# Design review: a minibinder against a Hymenobacter LprI N-terminal domain-containing protein

The target is the lysozyme inhibitor LprI N-terminal domain-containing protein from Hymenobacter; the sequence shown may be one domain of it.

Target sequence: MMSRATTLTRALAERIQFNEAQFIAVKQLHLNMLTERRDLEILLNGASAEERDTQLSWAQQRYESELMFLLKPQQLVAYQALRTNLTAHRVK

The starting binder was a helical minibinder of 85 residues.

Starting binder sequence: NKKKKKRRDFVEKLQFLFDKIVLSILAFAIKTGIYSPDDDDLKNEIRFYRNAFKIILSNDEKSEEELIEKMFLVIRELIEFIKSN

Folding the sequences together gives this model.
Amino acid sequence: MMSRATTLTRALAERIQFNEAQFIAVKQLHLNMLTERRDLEILLNGASAEERDTQLSWAQQRYESELMFLLKPQQLVAYQALRTNLTAHRVK
Amino acid sequence: NKKKKKRRDFVEKLQFLFDKIVLSILAFAIKTGIYSPDDDDLKNEIRFYRNAFKIILSNDEKSEEELIEKMFLVIRELIEFIKSN
């Protein structure tokens, strides 16, 4: 799980220049998100696909909100451009 | 249990110490004229790093010593901001 958190953080760092404190905080945020998603998969075992999708959508929104609070204004502009591009690539 | 309560108490004390240090840095920057009391940039930067440190403190596997190291790392980034502006 730590390895996956590092991979996610480095992927963002290729596009958003993090200082050392930000990198550590964003990596911790990714670890928290991955832990939450694992726990939700366990909790939602047997739940409907609709309930599962709803809970995972809320978890994604919490993660994105917290990530934006870890970004400086110029970084936030870069993140929103990246998020818009990723949304265009994924089925909405 | 006692270990989880002791850890939570340590984390709360460390957050409080961080807050005292960064407020002292703000007061010093204003008193010496490095920053104007009218300029919110330093205050916003302090809020930004306080939030980053709060997230860092949510790690329950790092030792107390490691968390103290991370506190000073975050404060160093704030000091670098002050030096660059």
């Amino acid at each position: 799980m730590m390895s996956r958190a590092t991979t996610l953080t480095r992927a963002l760092a290729e596009r958003i220049q993090f200082n050392e404190a930000q990198f550590i905080a964003v990596k911790q945020l990714h670890l928290n998100m991955l832990t939450e998603r694992r726990d939700l998969e366990i909790l939602l075992n047997g739940a409907s696909a609709e309930e599962r999708d709803t809970q995972l959508s809320w978890a994604q929104q919490r993660y994105e909100s917290e990530l934006m609070f870890l970004l400086k204004p110029q970084q936030l502009v870069a993140y929103q451009a990246l998020r818009t591009n990723l949304t265009a690539h994924r089925v909405k | 249990n006692k270990k989880k309560k002791k850890r939570r108490d340590f984390v709360e004390k460390l957050q409080f110490l961080f807050d005292k240090i960064v407020l002292s840095i703000l007061a010093f920057a204003i008193k010496t004229g490095i920053y104007s009391p009218d300029d919110d940039d330093l205050k916003n930067e302090i809020r930004f790093y306080r939030n980053a440190f709060k997230i860092i403190l949510s790690n329950d596997e790092k030792s107390e010593e490691e968390l103290i190291e991370k506190m000073f790392l975050v404060i160093r980034e704030l000091i670098e901001f002050i030096k660059s502006n």

The site on the target was mostly helical. One stretch ran from Glu20 through Ala21, Gln22, Ile24, Ala25, Gln28 and Leu29 to Asn32, and a second helix supplied Phe69 and Leu70. Loop residues Asn19, Leu71 and Lys72 completed it. The surface was therefore a greasy strip with polar and charged groups at its edges.

The binder met this site with its second and third helices. From helix 2, Phe48, Ile55 and Ile56 covered the greasy strip, Glu45 formed a salt bridge with target Lys72, and Tyr49 and Ser58 made hydrogen bonds, as did Asn59 in the loop that follows. From helix 3 came Lys70, Leu73 and Glu77.

Structures and binding outcomes alike were computed by a prediction model; nothing here was measured. Each variant was compared with the template, meaning the best design so far, and replaced it only if its predicted binding was stronger.

1. Val74→Leu, applied to this binder, was predicted to yield a much looser binder of the target, so the starting design stayed as the template. Val74 sits on helix 3, where it made only marginal contact with target Ala21. With leucine, the model no longer settled on a reliable placement, so there were no new contacts to compare. Leucine is bulkier than valine, and the extra size may have been hard to accommodate beside the target helix.

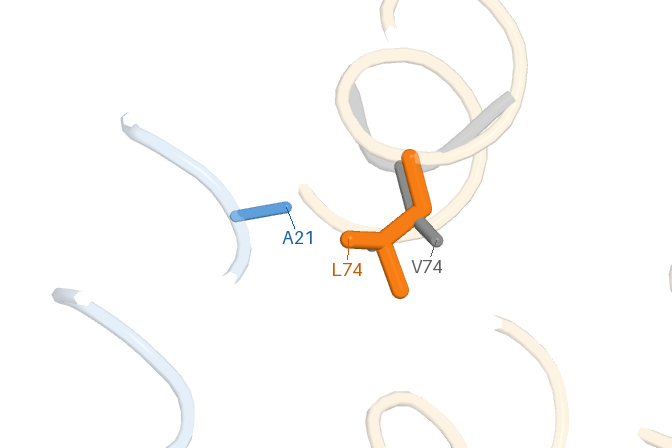
Binder Val74→Leu, laid onto the earlier design's pose, with the old side chain in gray, the new one in orange and target Ala21 in blue. Each close-up shows one of several predicted models, with close polar atoms joined by dashes; some don't hold up in repeat predictions, and the text doesn't count them.

2. Phe81→Trp was predicted to make binding stronger, by a plain margin, and was carried forward into the template. Phe81 lies near the end of helix 3 and had no lasting contact with the target. The tryptophan just reached target Lys72. A larger aromatic side chain beside a lysine is a reasonable source of some gain, but the contact was slight and may not be the whole explanation.

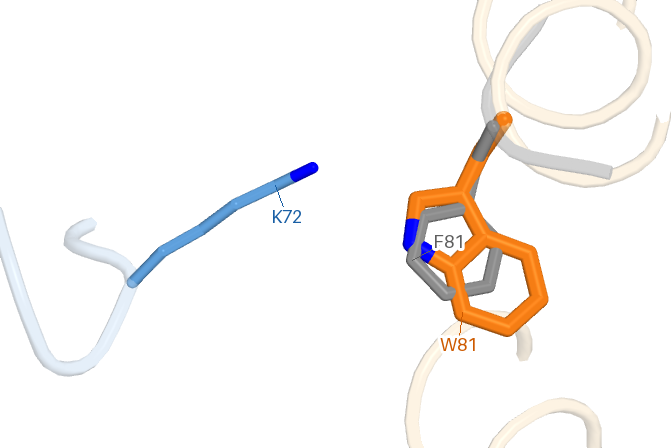
Binder Phe81→Trp, with target Lys72.

3. The predicted interaction between the target and the Glu77→Arg variant suffered badly, and the template was kept. Glu77, on helix 3, rested against target Asn19 and Ala21 with its negative charge close to that of target Glu20. Arginine should have replaced that repulsion with attraction, yet the model lost confidence in the whole arrangement. Charge pairing with Glu20 was evidently not enough, and the contacts do not show why.

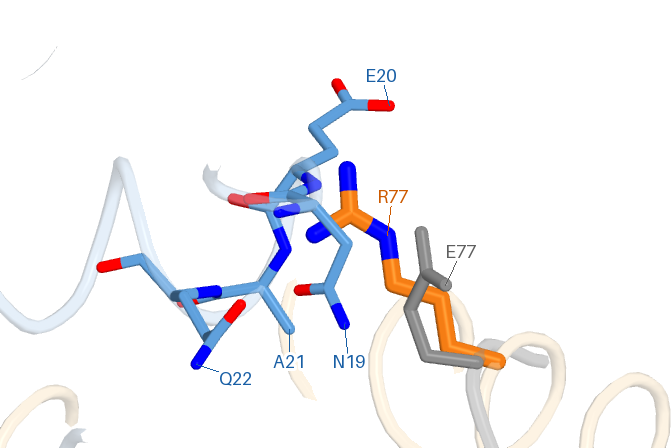
Binder Glu77→Arg, laid onto the earlier design's pose, with target Asn19, Glu20, Ala21 and Gln22.

4. On this prediction, Ile55→Arg would make binding much weaker, and the edit was dropped. Ile55 occupied the middle of the helix 2 contact, against target Ala25, Gln28, Leu29 and Leu70. No dependable pose was returned for the arginine variant. The likely reason is polarity: a long, charged side chain is poorly suited to a pocket lined largely by alanine and leucine.

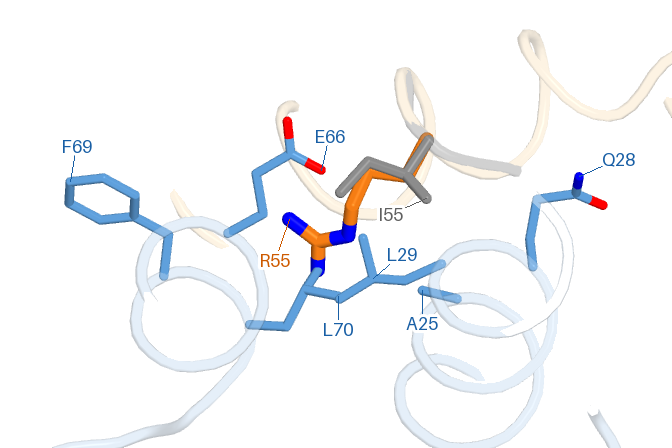
Binder Ile55→Arg, laid onto the earlier design's pose, with target Ala25, Gln28, Leu29, Glu66, Phe69 and Leu70.

5. With Glu45→Ser, the binder was predicted to bind the target far less tightly, so the template did not change. Glu45, on helix 2, formed a salt bridge with target Lys72 at the edge of the site. Serine is short and uncharged and cannot form that pair. Its loss probably accounts for much of the damage, although the variant's own binding mode could not be modelled with confidence.

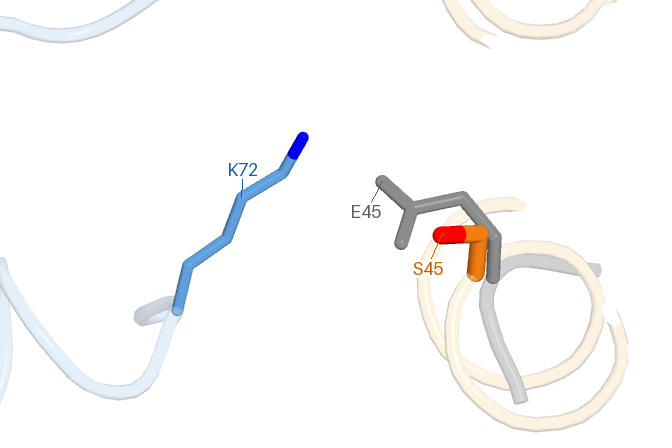
Binder Glu45→Ser, laid onto the earlier design's pose, with target Lys72.

6. Mutant Phe48→Leu; predicted target binding was strongly diminished, and phenylalanine was retained. Phe48, on helix 2, spread across target Gln22, Leu70, Leu71 and Lys72, joining the two helices of the site to the loop. Leucine is still greasy but smaller and not aromatic, so it probably covered this broad patch less well. The model gave no trustworthy pose from which to check.

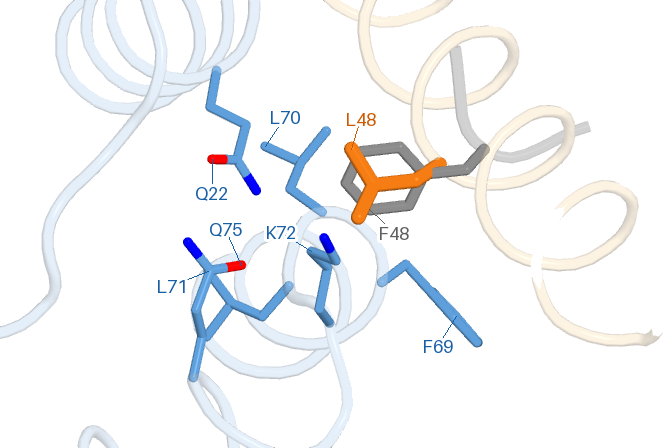
Binder Phe48→Leu, with target Gln22, Phe69, Leu70, Leu71, Lys72 and Gln75.

7. Val22→Ala, applied to the template, was predicted to yield a much tighter binder of the target, and it was carried forward alongside Phe81→Trp. Val22 lies on helix 1, away from the interface, and neither it nor the alanine had a steady contact with the target. Any benefit must therefore have been indirect, perhaps through how the binder's own helices pack. The contacts do not explain it.

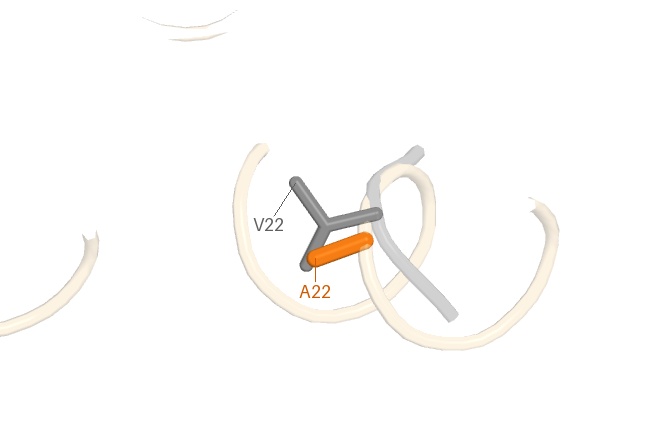
Binder Val22→Ala, with no target residue close enough to be drawn.

8. Glu77→Lys was predicted to make binding much weaker, and the template stood. In this template the Glu77 side chain still lay against target Asn19 and Ala21, and it also hydrogen-bonded to the backbone of target Glu20. Lysine offered the opposite charge to the Glu20 side chain, but the model could not place the complex reliably. As with arginine here, the attraction did not make up for losing the glutamate.

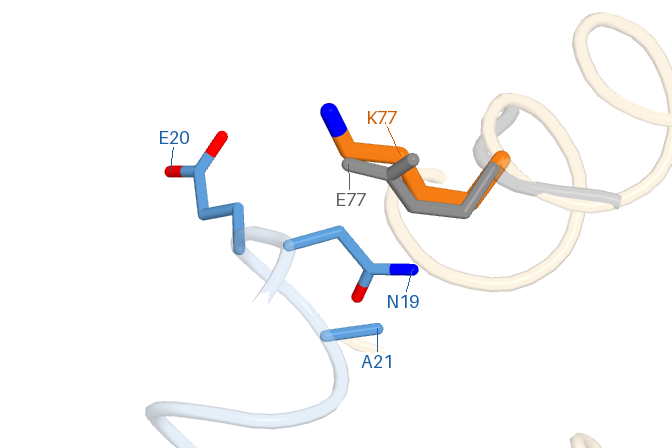
Binder Glu77→Lys, laid onto the earlier design's pose, with target Asn19, Glu20 and Ala21.

9. The predicted interaction between the target and the Glu77→Asp variant also suffered badly, and the edit was rejected. Aspartate keeps the negative charge and the acid group but is shorter by one carbon. The glutamate's contacts with Asn19, Ala21 and the Glu20 backbone were not recovered in any confident model. Since charge was unchanged, side-chain length probably matters at this position.

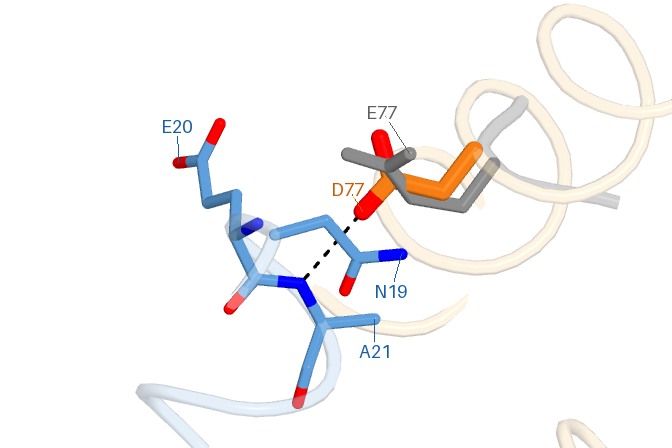
Binder Glu77→Asp, with target Asn19, Glu20 and Ala21.

10. On this prediction, Ile55→Met would make binding weaker, by a plain rather than a large margin, and isoleucine stayed. Methionine touched the same target residues: Ala25, Gln28, Leu29 and Leu70. Elsewhere, binder Asn51 gained contact with target Phe69, while binder Tyr49 lost its hydrogen bond to target Lys72. That lost bond may explain part of the decline; the contacts at position 55 itself do not.

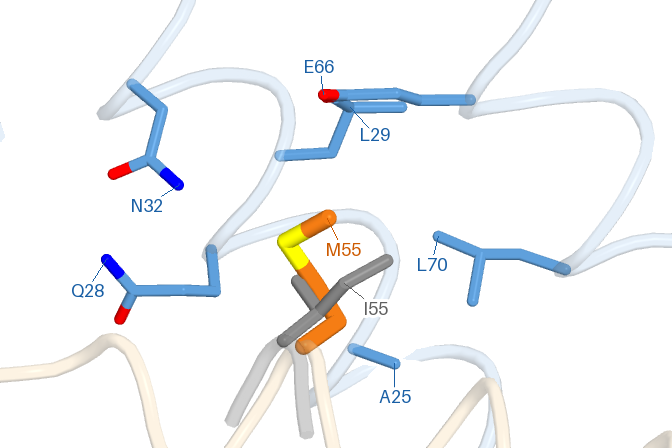
Binder Ile55→Met, with target Ala25, Gln28, Leu29, Asn32, Glu66 and Leu70.

11. With Ile79→Thr, the binder was predicted to bind the target far less tightly, and the template was unchanged. Ile79 is on helix 3 but had no steady contact with the target, and neither did the threonine. The effect was therefore not a direct one. Threonine is more polar than isoleucine, so it may have weakened greasy packing within the binder, though the target contacts cannot confirm this.

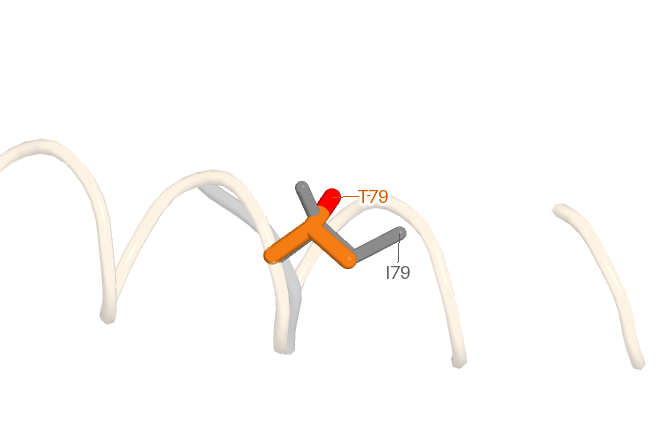
Binder Ile79→Thr, with no target residue close enough to be drawn.

12. Mutant Glu45→Leu; predicted target binding was strongly diminished, and glutamate was kept. Leucine fills a fair amount of space but carries no charge, so the salt bridge to target Lys72 was again unavailable. The complex was not modelled with confidence. Serine had fared just as poorly here, which suggests that the negative charge, more than bulk, is what this position supplies.

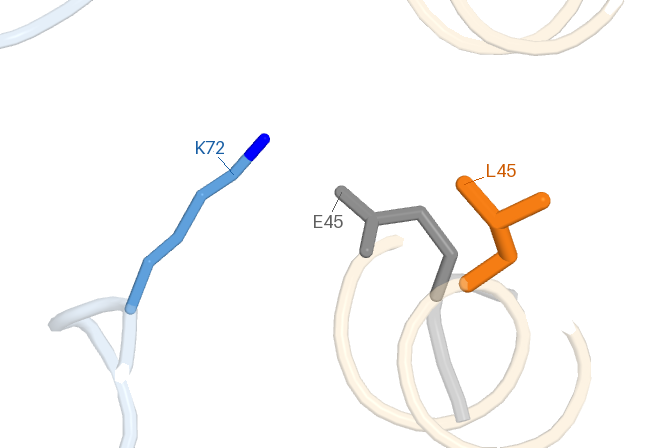
Binder Glu45→Leu, laid onto the earlier design's pose, with target Lys72.

13. Ala52→Ile, applied to the template, was predicted to yield a binder about equivalent to it, and was not carried forward. Ala52, on helix 2, only grazed target Ala25 and Leu70; isoleucine lay firmly against both, and against Ala21 and Gln22. Binder Asn51 also gained Phe69. In exchange, Tyr49 lost its contact with Ala21 and its hydrogen bond to Lys72, and Glu77 lost Ala21. The gains and losses probably offset each other.

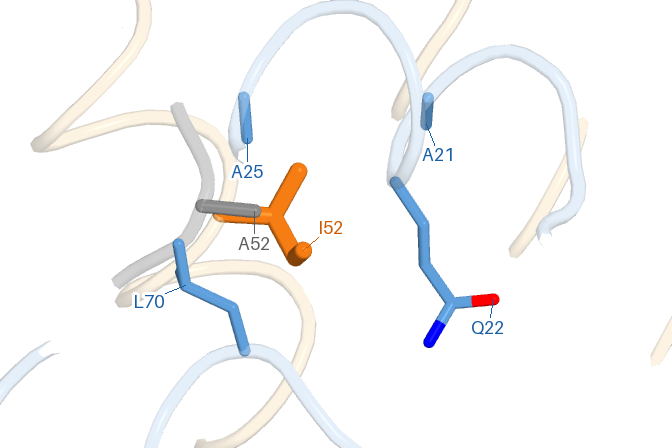
Binder Ala52→Ile, with target Ala21, Gln22, Ala25 and Leu70.

14. Ile55→Leu was predicted to make binding much weaker, and the template remained as it was. Leucine has the same size and greasiness as isoleucine, differing only in where it branches, yet no firm pose emerged. The spot facing Ala25, Gln28, Leu29 and Leu70 appears sensitive to side-chain shape as well as to polarity, though the contacts do not show how.

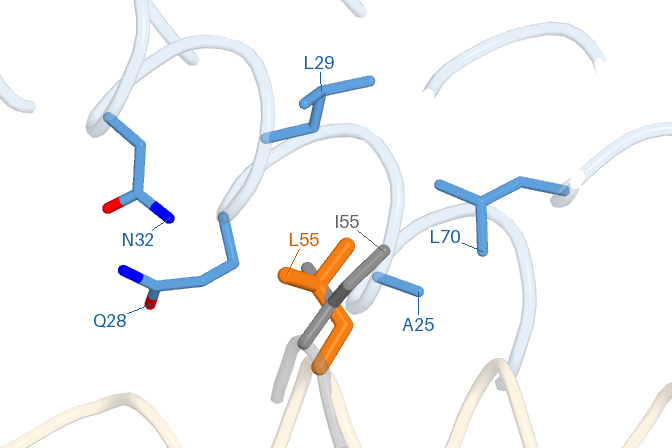
Binder Ile55→Leu, with target Ala25, Gln28, Leu29, Asn32 and Leu70.

15. The predicted interaction between the target and the Ile56→Tyr variant suffered badly, and the edit was not kept. Ile56, on helix 2, nestled against target Ile24 and Ala25. Tyrosine is much larger and brings a polar hydroxyl to a greasy contact. Its size is the likelier problem, but without a confident model that remains an inference.

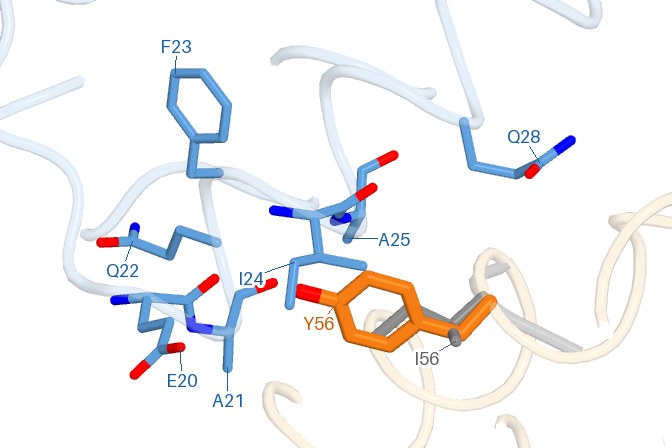
Binder Ile56→Tyr, laid onto the earlier design's pose, with target Glu20, Ala21, Gln22, Phe23, Ile24, Ala25 and Gln28.

16. On this prediction, Glu77→Met would make binding much weaker, and glutamate was retained. Methionine is similar in length and removes the repulsion from target Glu20, but it has no acid group to hydrogen-bond to the Glu20 backbone. The model again found no secure arrangement. Relieving the clash of charges did not help, so the acid itself seems to be worth its cost.

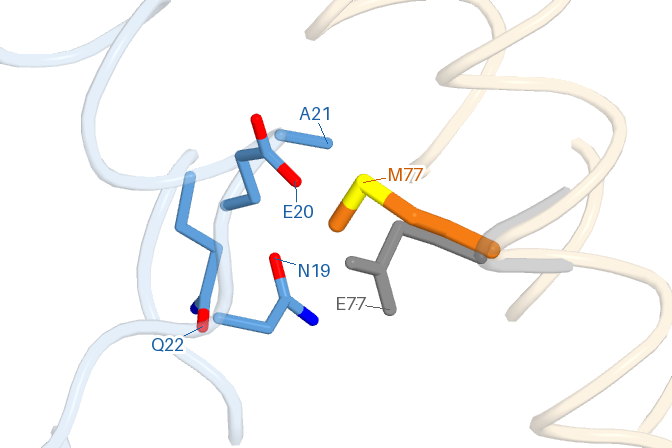
Binder Glu77→Met, laid onto the earlier design's pose, with target Asn19, Glu20, Ala21 and Gln22.

17. With Phe48→Ile, the binder was predicted to bind the target far less tightly, and phenylalanine stayed. Isoleucine kept Leu70, Leu71 and Lys72 but lost Gln22. Binder Glu45 gained packing against Lys72, and binder Asn51 gained a hydrogen bond to the backbone of Phe69, while binder Arg76 lost its salt bridge with target Glu20. The smaller, non-aromatic side chain probably left part of the patch uncovered.

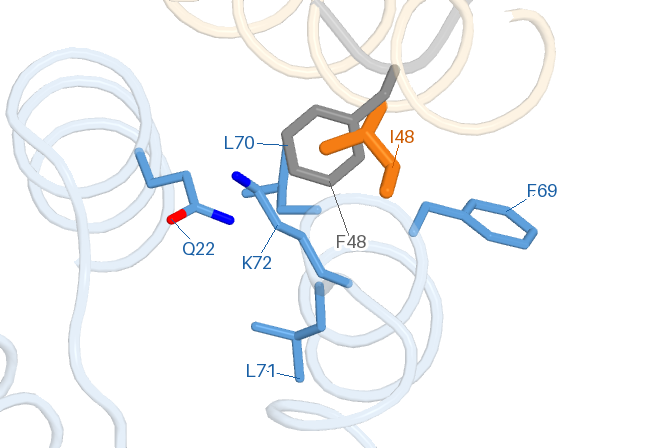
Binder Phe48→Ile, with target Gln22, Phe69, Leu70, Leu71 and Lys72.

18. Mutant Val74→Lys; predicted target binding was strongly diminished, and valine was kept. Lysine is longer than valine and charged, and Val74 had only a light touch on target Ala21. No credible pose was obtained. Leucine had failed here too, so added size is a plausible common cause, with charge perhaps a further burden.

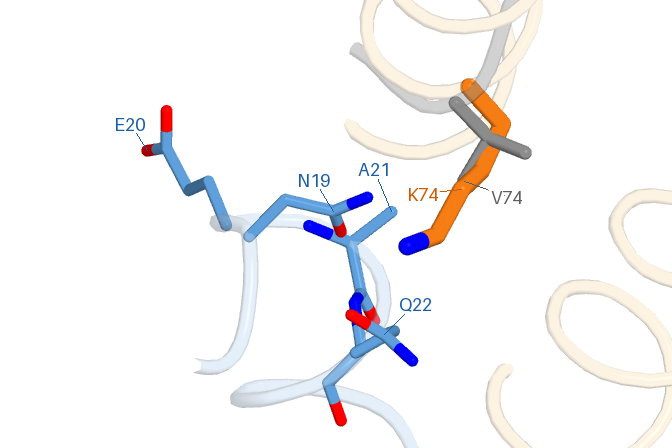
Binder Val74→Lys, laid onto the earlier design's pose, with target Asn19, Glu20, Ala21 and Gln22.

The best design overall was the template carrying Phe81→Trp/Val22→Ala, predicted to bind far more strongly than the starting binder.

Final binder sequence: NKKKKKRRDFVEKLQFLFDKIALSILAFAIKTGIYSPDDDDLKNEIRFYRNAFKIILSNDEKSEEELIEKMFLVIRELIEWIKSN

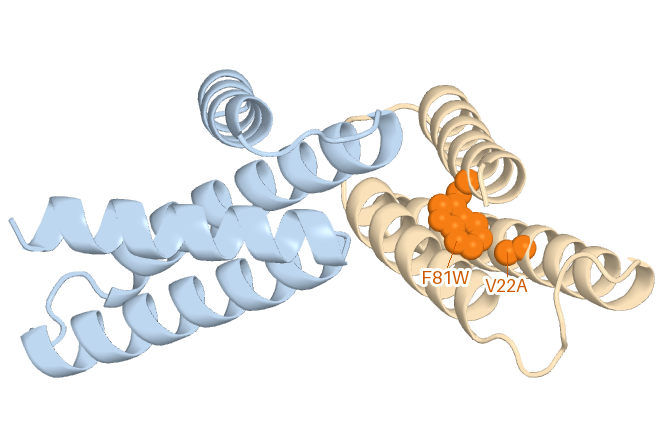
The whole final complex, with the target in pale blue, the binder in pale orange and the side chains that differ from the start as orange spheres.

**What this target wants from a binder.** The predictions favor a greasy helix 2 face with charged groups at its margins. Position 48 needs a phenylalanine over Gln22, Leu70, Leu71 and Lys72; smaller aliphatic side chains fell well short. Position 55 favors isoleucine against Ala25, Gln28, Leu29 and Leu70: methionine cost less than leucine or arginine, but none matched it. Position 56 suits isoleucine beside Ile24 and Ala25, and tyrosine is best avoided. Position 52 tolerated a larger greasy residue without predicted benefit.

At the margins, position 45 wants an acid to pair with Lys72. Position 77 wants glutamate specifically, despite the nearby Glu20, since shorter, neutral and positively charged replacements all failed. Position 74 is best left as a small valine.

Away from the main contact, tryptophan at 81 and alanine at 22 each helped when introduced, the latter more, for reasons the contacts leave largely open. Position 79 should stay greasy. Tyr49, Ser58, Asn59, Lys70, Leu73 and Arg76 also contact the target in the final model but were never edited, so their importance remains untested.